The target is a plasmid stabilization protein from an unclassified member of Candidatus Omnitrophota, and the binder is a nanobody.

Target sequence: MIQFLYKAKFKKLFLELSDQEKELVILADEEIRDYYVTGKASYGLRIKRLYSDKVEGEVFEARVSSSLRILWTKQKNEIIFALLGTHNDLQRFLKNL

Starting nanobody: QVQLVESGGGLAQAGGSLRLSCAASGRTSDIKIMAWFRQPPGKEREFVAAGLFSIGITYYADSVKGRFTISRDNAKNTVYLQMNSLKPEDTAVYYCAAMRKVMSTRPEDAAYWGQGTQVTVSS

Backbone model:
């Protein structure tokens, strides 16, 4: 029932990461997907809602590493992974929508 | 433990097509990256194609780009290799692998291997 989708920009940013960062993103992505199935998130994921009046639905970020965050949106049963970057990168992205 | 079983190999004419399957069983939740390798007669095992299917990223050896397509049927834990426009040079034993390292094309980075399926392409 829940659909997980990946924007082209997310894929492009993923491919530009180091191999180690790619592995961390895969782990974080799996944990986020599992959270929407089980309702339980690991403490290290630090899921946080971000607010934007320009995005339909809810916007969230989670920790991939000390400097890398993953951004997704949620509308009903649709989860869209949209961006990778620092917390500030994600905030700048949301402001420039 | 993960078991990988290839099927769909056989004889094809040059210009023809074959579809290989790789059925995964066991603890498949740990498998993130699936790949195909091949070993031509008298040569070392070489990379063909791989996919990180959760994110929808696939990559190919230059020699097969545009002719081969890797895909997955999540309902059946099955990965496919659609091989079109076959050439005699595609003759090899084809192996399915579960990779332990992202974006790797090296056989040394495979965690699990299938037994292989023979593909023979005649002119």
């Amino acid at each position: 029932m829940i659909q997980f989708l990946y924007k082209a920009k997310f894929k492009k940013l993923f491919l530009e990461l180091s191999d180690q960062e790619k592995e961390l993103v895969i782990l974080a992505d799996e944990e986020i997907r599992d959270y929407y199935v089980t309702g339980k998130a690991s403490y290290g994921l630090r899921i946080k809602r971000l607010y934007s009046d320009k995005v339909e639905g809810e916007v969230f970020e989670a920790r991939v590493s000390s400097s890398l965050r993953i951004l997704w949106t949620k509308q009903k049963n649709e989860i869209i992974f949209a961006l990778l970057g620092t917390h500030n990168d994600l905030q700048r992205f949301l402001k420039n929508l | 433990q993960v078991q990988l079983v290839e099927s769909g190999g056989g004889l094809a004419q040059a210009g023809g097509s074959l579809r290989l399957s790789c059925a995964a069983s066991g603890r498949t939740s740990d498998i993130k990256i699936m790949a195909w390798f091949r070993q031509p007669p008298g040569k070392e095992r070489e990379f063909v194609a791989a996919g990180l299917f959760s994110i929808g990223i696939t990559y190919y050896a230059d020699s097969v780009k545009g002719r081969f397509t890797i895909s997955r049927d999540n309902a059946k834990n099955t990965v496919y290799l659609q091989m079109n426009s076959l050439k005699p040079e595609d003759t090899a034993v084809y192996y399915c692998a579960a990779m332990r390292k992202v974006m790797s094309t090296r056989p040394e980075d495979a965690a699990y291997w299938g037994q292989g399926t023979q593909v023979t392409v005649s002119s």

Everything said here about structure or binding comes from computed models of the complex and the interface in them, not from laboratory measurement. Residues are numbered sequentially along each chain as shown, not by an antibody numbering scheme.

The first candidate carried I57Y, in the nanobody's second binding loop, CDR2. In the starting design, the first template, Ile57 sat against the target's Phe14 and Leu15, two greasy helix residues. With tyrosine there, the candidate was far less likely to bind, by the model, and the template stayed as it was. The prediction no longer settled on a reliable placement for residue 57. Tyrosine is much bulkier than isoleucine and carries a polar hydroxyl, so it probably fitted poorly in a space that suited a compact greasy side chain.

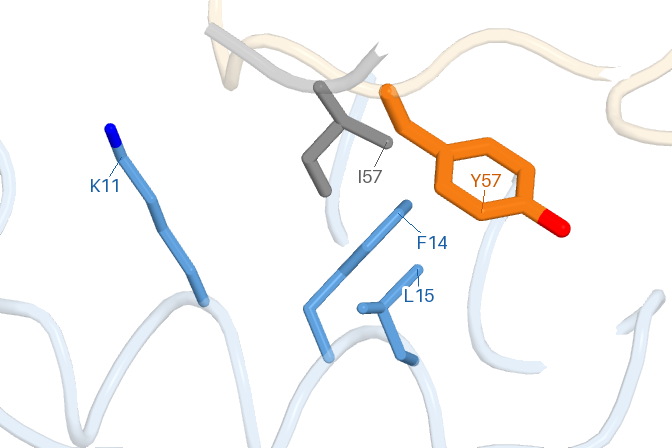
Close-up of I57Y, with the old side chain in gray, the new one in orange and the target's Lys11, Phe14 and Leu15 in blue. Throughout, dashed lines are the polar contacts of just the one model drawn; the description keeps to bonds found in a majority of the models.

Next came I55L, also in CDR2. Ile55 touched three aromatic residues of the target: Tyr6, Phe10 and Phe14. The swap kept the side chain greasy and equal in size, changing only where it branches. Computed binding went down, plainly though not drastically, and the template was kept. Leu55 had no dependable position in the model. Since size and polarity were matched, shape is the likeliest culprit.

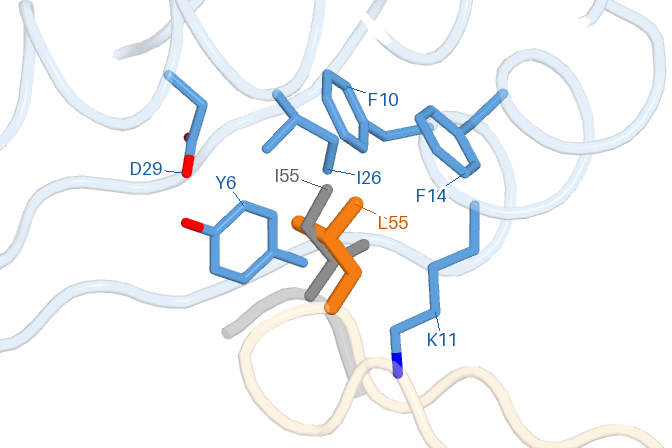
Close-up of I55L, with the target's Tyr6, Phe10, Lys11, Phe14, Ile26 and Asp29.

The following candidate combined K32Q in CDR1 with V102H in CDR3. Lys32 formed a salt bridge with the target's Glu30, while Val102 rested against Lys22, Glu23 and Ile26. Together the substitutions were expected to reduce affinity severely, so the template did not change. Neither new residue was placed with confidence. Glutamine has no charge to offer Glu30, and histidine is more polar than valine; either loss could have contributed, and the pair can't be separated.

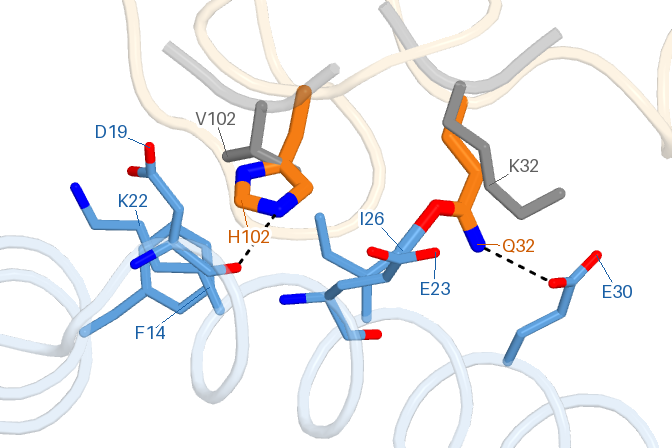
Close-up of V102H and K32Q, with the target's Phe14, Asp19, Lys22, Glu23, Ile26 and Glu30.

Two more substitutions were then paired: S54T in CDR2 and M103L in CDR3. Ser54 made only slight contact with the target's Tyr6 and Arg33, whereas Met103 lay against Leu15 and Lys22. The modelled interaction was about as strong as before, and the template held. Thr54 and Leu103 kept the contacts of the residues they replaced, and nearby Val102 also reached Phe14. Both swaps were conservative, which may be why so little moved.

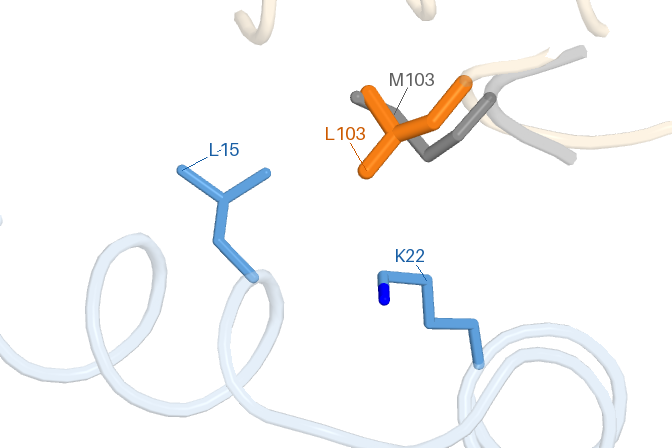
Close-up of M103L, with the target's Leu15 and Lys22.

CDR3 was changed twice in the next candidate, with K101R and M103S. Lys101 only grazed the target's Glu23, and Met103 had the same Leu15 and Lys22 contacts as before. Predicted affinity came out essentially level, so the template stayed in place. Arg101 found no lasting partner on the target. Ser103 gave up the greasy contact with Leu15 but formed a hydrogen bond with Lys22. Elsewhere, the backbone of Gly56 hydrogen-bonded to Lys11, and Val102 touched Phe14. These gains may have offset what was lost.

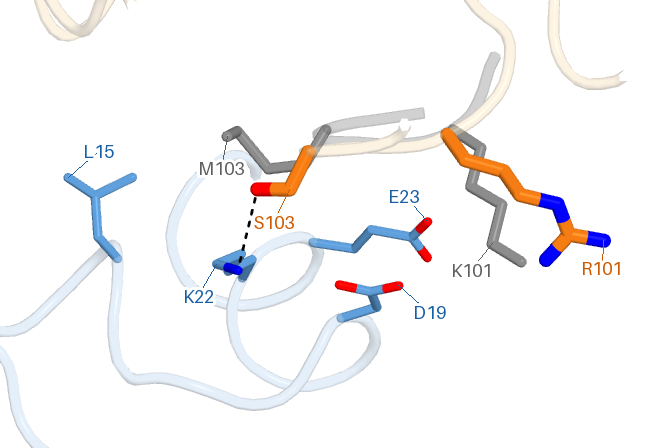
Close-up of M103S and K101R, with the target's Leu15, Asp19, Lys22 and Glu23.

D30G came next, in CDR1. Asp30 had no stable contact with the target, so this substitution removed a charged side chain from outside the modelled contact area. The candidate was more likely to bind, by the model, and became the new template. Gly30 made no target contact either. The contacts therefore don't explain the gain.

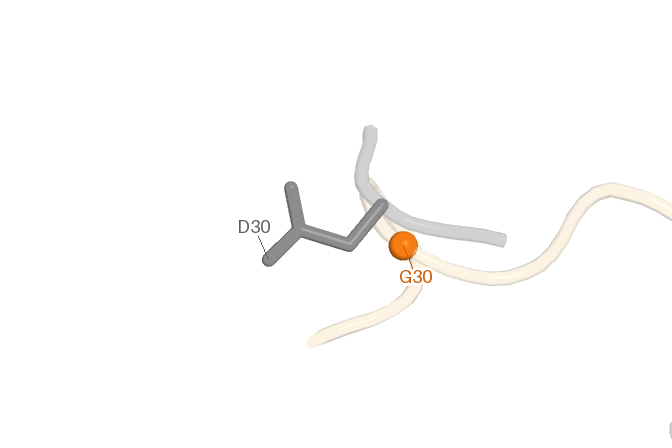
Close-up of D30G, where no target residue is close enough to be drawn.

With Gly30 in place, M103D was tried in CDR3. Met103 still lay against the target's Leu15 and Lys22. On charge alone, aspartate might look like a natural partner for the lysine. The result was a large predicted loss, and the template was retained. Asp103 had no trustworthy position in the model, so no salt bridge with Lys22 could be claimed. A negative charge beside greasy Leu15 was probably a poor exchange for methionine.

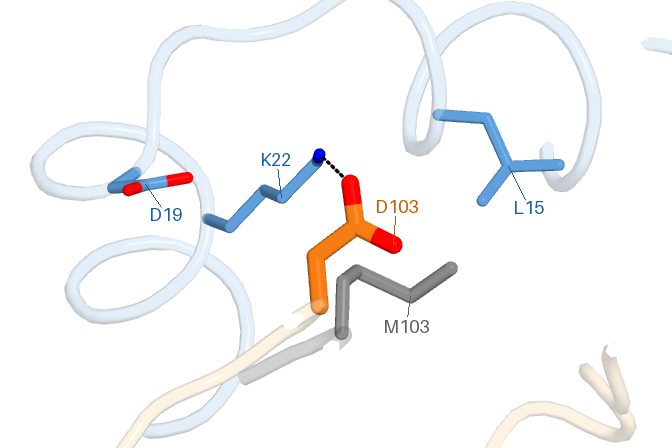
Close-up of M103D, with the target's Leu15, Asp19 and Lys22.

G56L moved back to CDR2. Gly56, which has no side chain, came only marginally close to the target's Lys11. Leucine would add a sizeable greasy group between the two contact residues Ile55 and Ile57. Computed binding fell sharply, leaving the template unchanged, and the new side chain could not be placed reliably. The likely problem was bulk at a position where the loop had carried none.

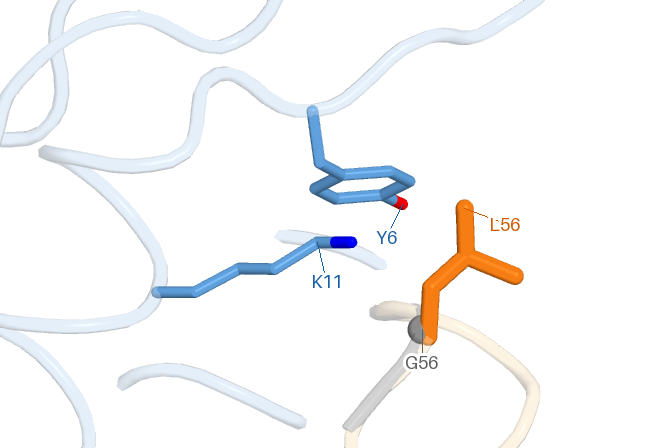
Close-up of G56L, with the target's Tyr6 and Lys11.

Position 55 was then revisited with I55V. Ile55 still touched the target's Tyr6, Phe10 and Phe14, and valine is the same kind of side chain, one carbon shorter. Even so, the substitution was expected to reduce affinity by a wide margin, and the template carried on. The model gave no firm location for Val55. A smaller side chain probably filled the space among those three aromatic residues less well.

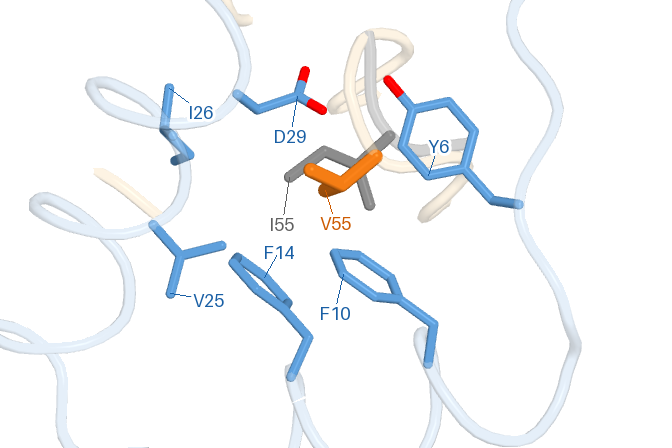
Close-up of I55V, with the target's Tyr6, Phe10, Phe14, Val25, Ile26 and Asp29.

I57G tested the other extreme of size at position 57. The template's Ile57 covered the target's Phe14 and Leu15, and glycine would remove that side chain entirely. The modelled interaction got much weaker, so the isoleucine stayed. No credible arrangement emerged around Gly57. With no side chain, glycine had nothing greasy to set against Phe14 and Leu15, which probably accounts for much of the loss.

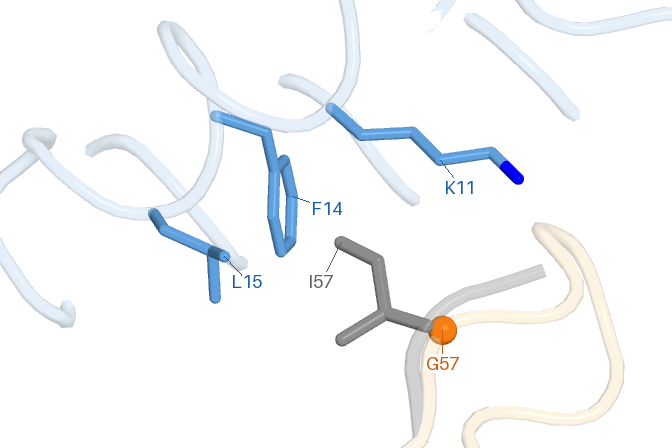
Close-up of I57G, laid onto the earlier design's pose, with the target's Lys11, Phe14 and Leu15.

M103L now appeared on its own, on the template carrying Gly30. Met103 had its usual neighbours on the target, Leu15 and Lys22, and leucine is similarly greasy. By the model, this candidate was far less likely to bind, and the template kept its methionine. Yet Leu103 touched the same two residues. The contacts offer no explanation, and the same swap had been nearly neutral when paired with S54T before D30G was adopted.

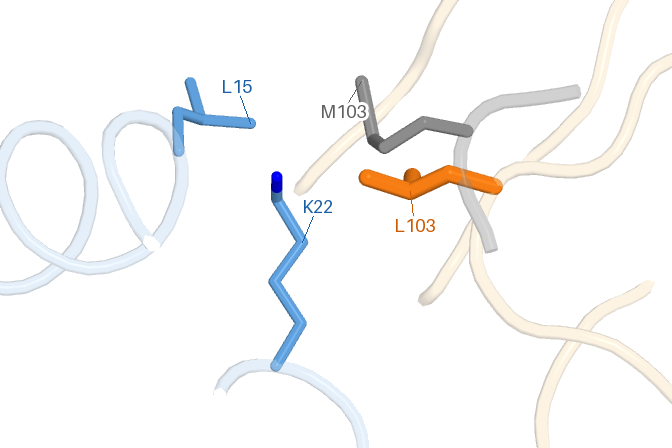
Close-up of M103L on the Gly30 template, with the target's Leu15 and Lys22.

The next candidate brought together K32R in CDR1 and I55F in CDR2. Lys32 lay against the target's Glu30 and formed a salt bridge with it; Ile55 touched Tyr6, Phe10 and Phe14. The combination gave a predicted gain, and both substitutions entered the template. Arg32 kept the salt bridge and added contact with Ile26. Phe55 kept all three aromatic neighbours and also reached Val25, Ile26 and Asp29. Val102 exchanged its contact with Glu23 for one with Phe14. A larger, aromatic side chain at 55 probably covered more of the greasy surface, but the pair was never split, so neither change can claim the gain.

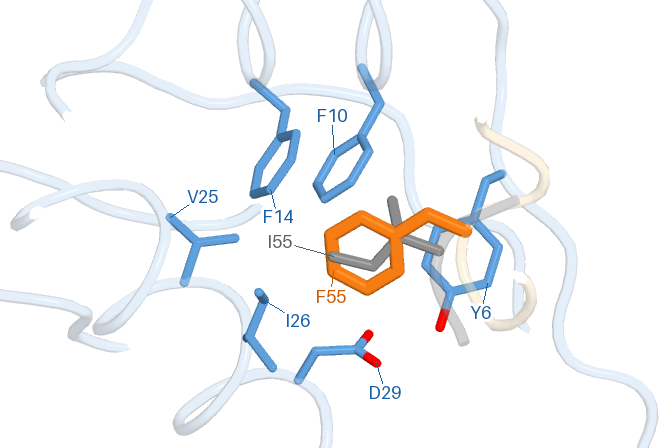
Close-up of I55F, with the target's Tyr6, Phe10, Phe14, Val25, Ile26 and Asp29.

R32K and S54G followed together. Arg32 touched the target's Ile26 and held its salt bridge with Glu30, while Ser54 made only light contact with Tyr6. Computed binding dropped heavily, and the template kept both residues. Lys32 still had the salt bridge and the Ile26 contact, Gly54 lightly touched Tyr6 and Arg33, and Val102 regained Glu23. With so much preserved, the contacts don't account for the size of the drop, nor do they show which substitution mattered more.

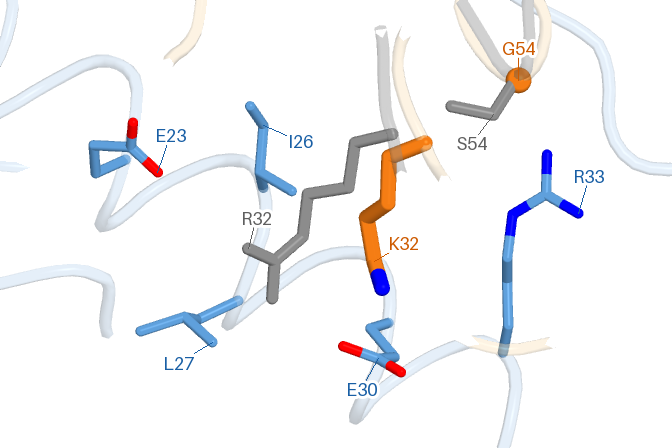
Close-up of R32K and S54G, with the target's Glu23, Ile26, Leu27, Glu30 and Arg33.

L52G addressed the start of the CDR2 contact region. Leu52 lay against the target's Phe14 and Ile26, both greasy, and glycine would take its side chain away. This was a large predicted loss, so the template was not altered. The model could not position Gly52 with any certainty. Losing the greasy side chain that faced Phe14 and Ile26 is the likeliest reason.

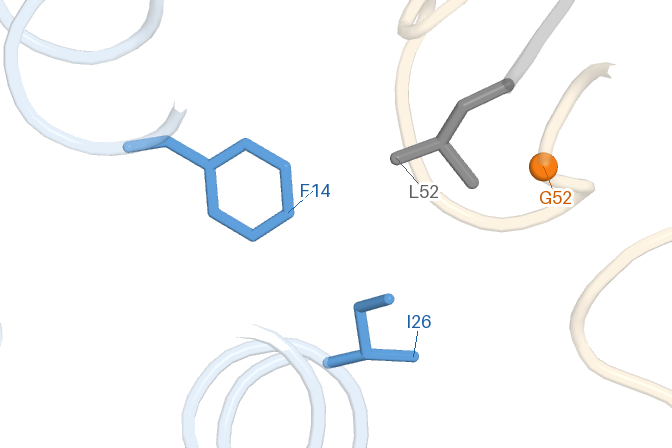
Close-up of L52G, with the target's Phe14 and Ile26.

F55N put a small polar residue where the template had its broad aromatic one. Phe55 touched six target residues: Tyr6, Phe10, Phe14, Val25, Ile26 and Asp29. The modelled interaction weakened drastically, and phenylalanine was kept. Asn55 had no well-defined placement. Asparagine is both smaller and more polar than phenylalanine, a probable mismatch for a mostly greasy surface.

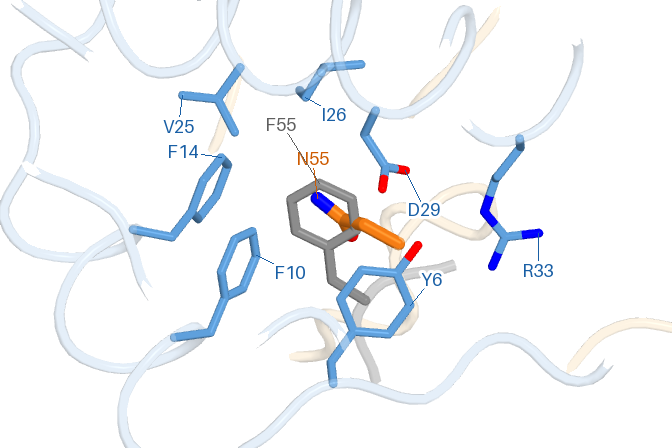
Close-up of F55N, with the target's Tyr6, Phe10, Phe14, Val25, Ile26, Asp29 and Arg33.

S54T was then tested alone. Ser54 made only minor contact with the target's Tyr6, and threonine is the same polar residue with one extra methyl group. The substitution was expected to enhance affinity, and the candidate became the new template. Thr54 rested more fully against Tyr6, although Val102 lost its contact with Phe14. The added methyl group probably helped residue 54 meet the tyrosine. In the earlier pairing with M103L, on a different template, no such benefit had appeared.

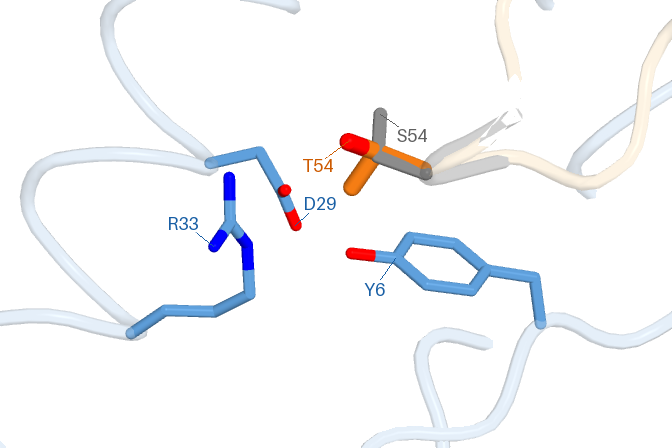
Close-up of S54T, with the target's Tyr6, Asp29 and Arg33.

T54H replaced that threonine with a larger, ring-bearing side chain. Thr54 lay against the target's Tyr6. The candidate was much less likely to bind, by the model, and the template remained as it stood. His54 touched Arg33 instead of Tyr6. Histidine's extra bulk probably suited this spot badly, and the contact with Arg33 did not make up for the change.

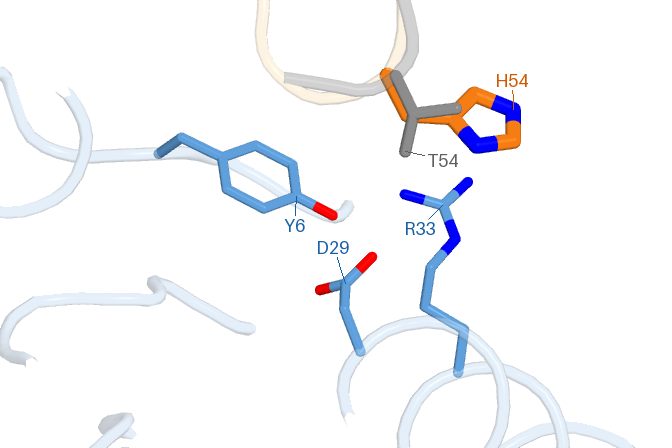
Close-up of T54H, with the target's Tyr6, Asp29 and Arg33.

The best design overall was therefore the template carrying D30G, K32R, S54T and I55F, with a large predicted gain over the starting nanobody.

Final design: QVQLVESGGGLAQAGGSLRLSCAASGRTSGIRIMAWFRQPPGKEREFVAAGLFTFGITYYADSVKGRFTISRDNAKNTVYLQMNSLKPEDTAVYYCAAMRKVMSTRPEDAAYWGQGTQVTVSS

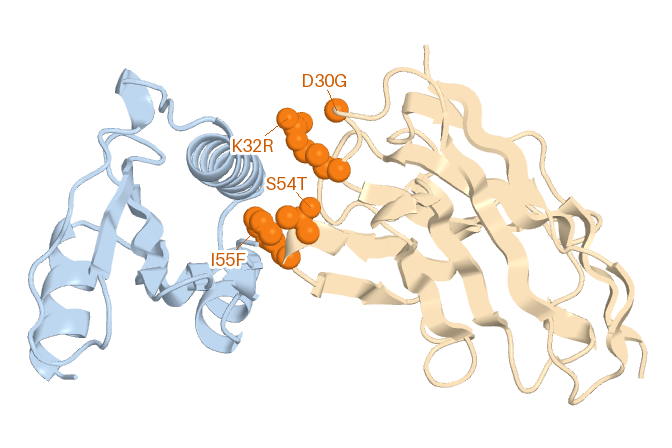
The whole final complex, with the target in pale blue, the binder in pale orange and the side chains that differ from the start shown as orange spheres.

What does this target seem to want from a binder? Above all, the predictions favor a greasy CDR2 surface against its helices. Position 55 sits at the centre, where a large aromatic side chain is favored: phenylalanine was part of a winning pair, while leucine, valine and asparagine all fell short of the residues they replaced. Leucine at 52 and isoleucine at 57 cover Phe14 and its neighbours. Glycine failed at both positions, and tyrosine failed at 57, so a mid-sized greasy residue is the safer choice there.

Around that core, small details count. Position 54 favors threonine, which is small enough to sit against Tyr6; histidine was too much, and glycine did poorly in a pair. Position 56 is best left as glycine. At position 32, a positive charge facing Glu30 looks valuable, with arginine the favored form, though every test there came with a second substitution.

CDR3 calls for more caution. Valine at 102 touches Lys22 and Ile26 in the final model, and its backbone hydrogen-bonds to Glu23; its one replacement, histidine, failed alongside another change. Methionine at 103 remains the favored choice beside Leu15 and Lys22. Aspartate is best avoided there, while leucine and serine gave results that depended on context or came in pairs. Glycine at 30 was favored for reasons the contacts don't reveal, a reminder that a residue can matter to a prediction without touching the target.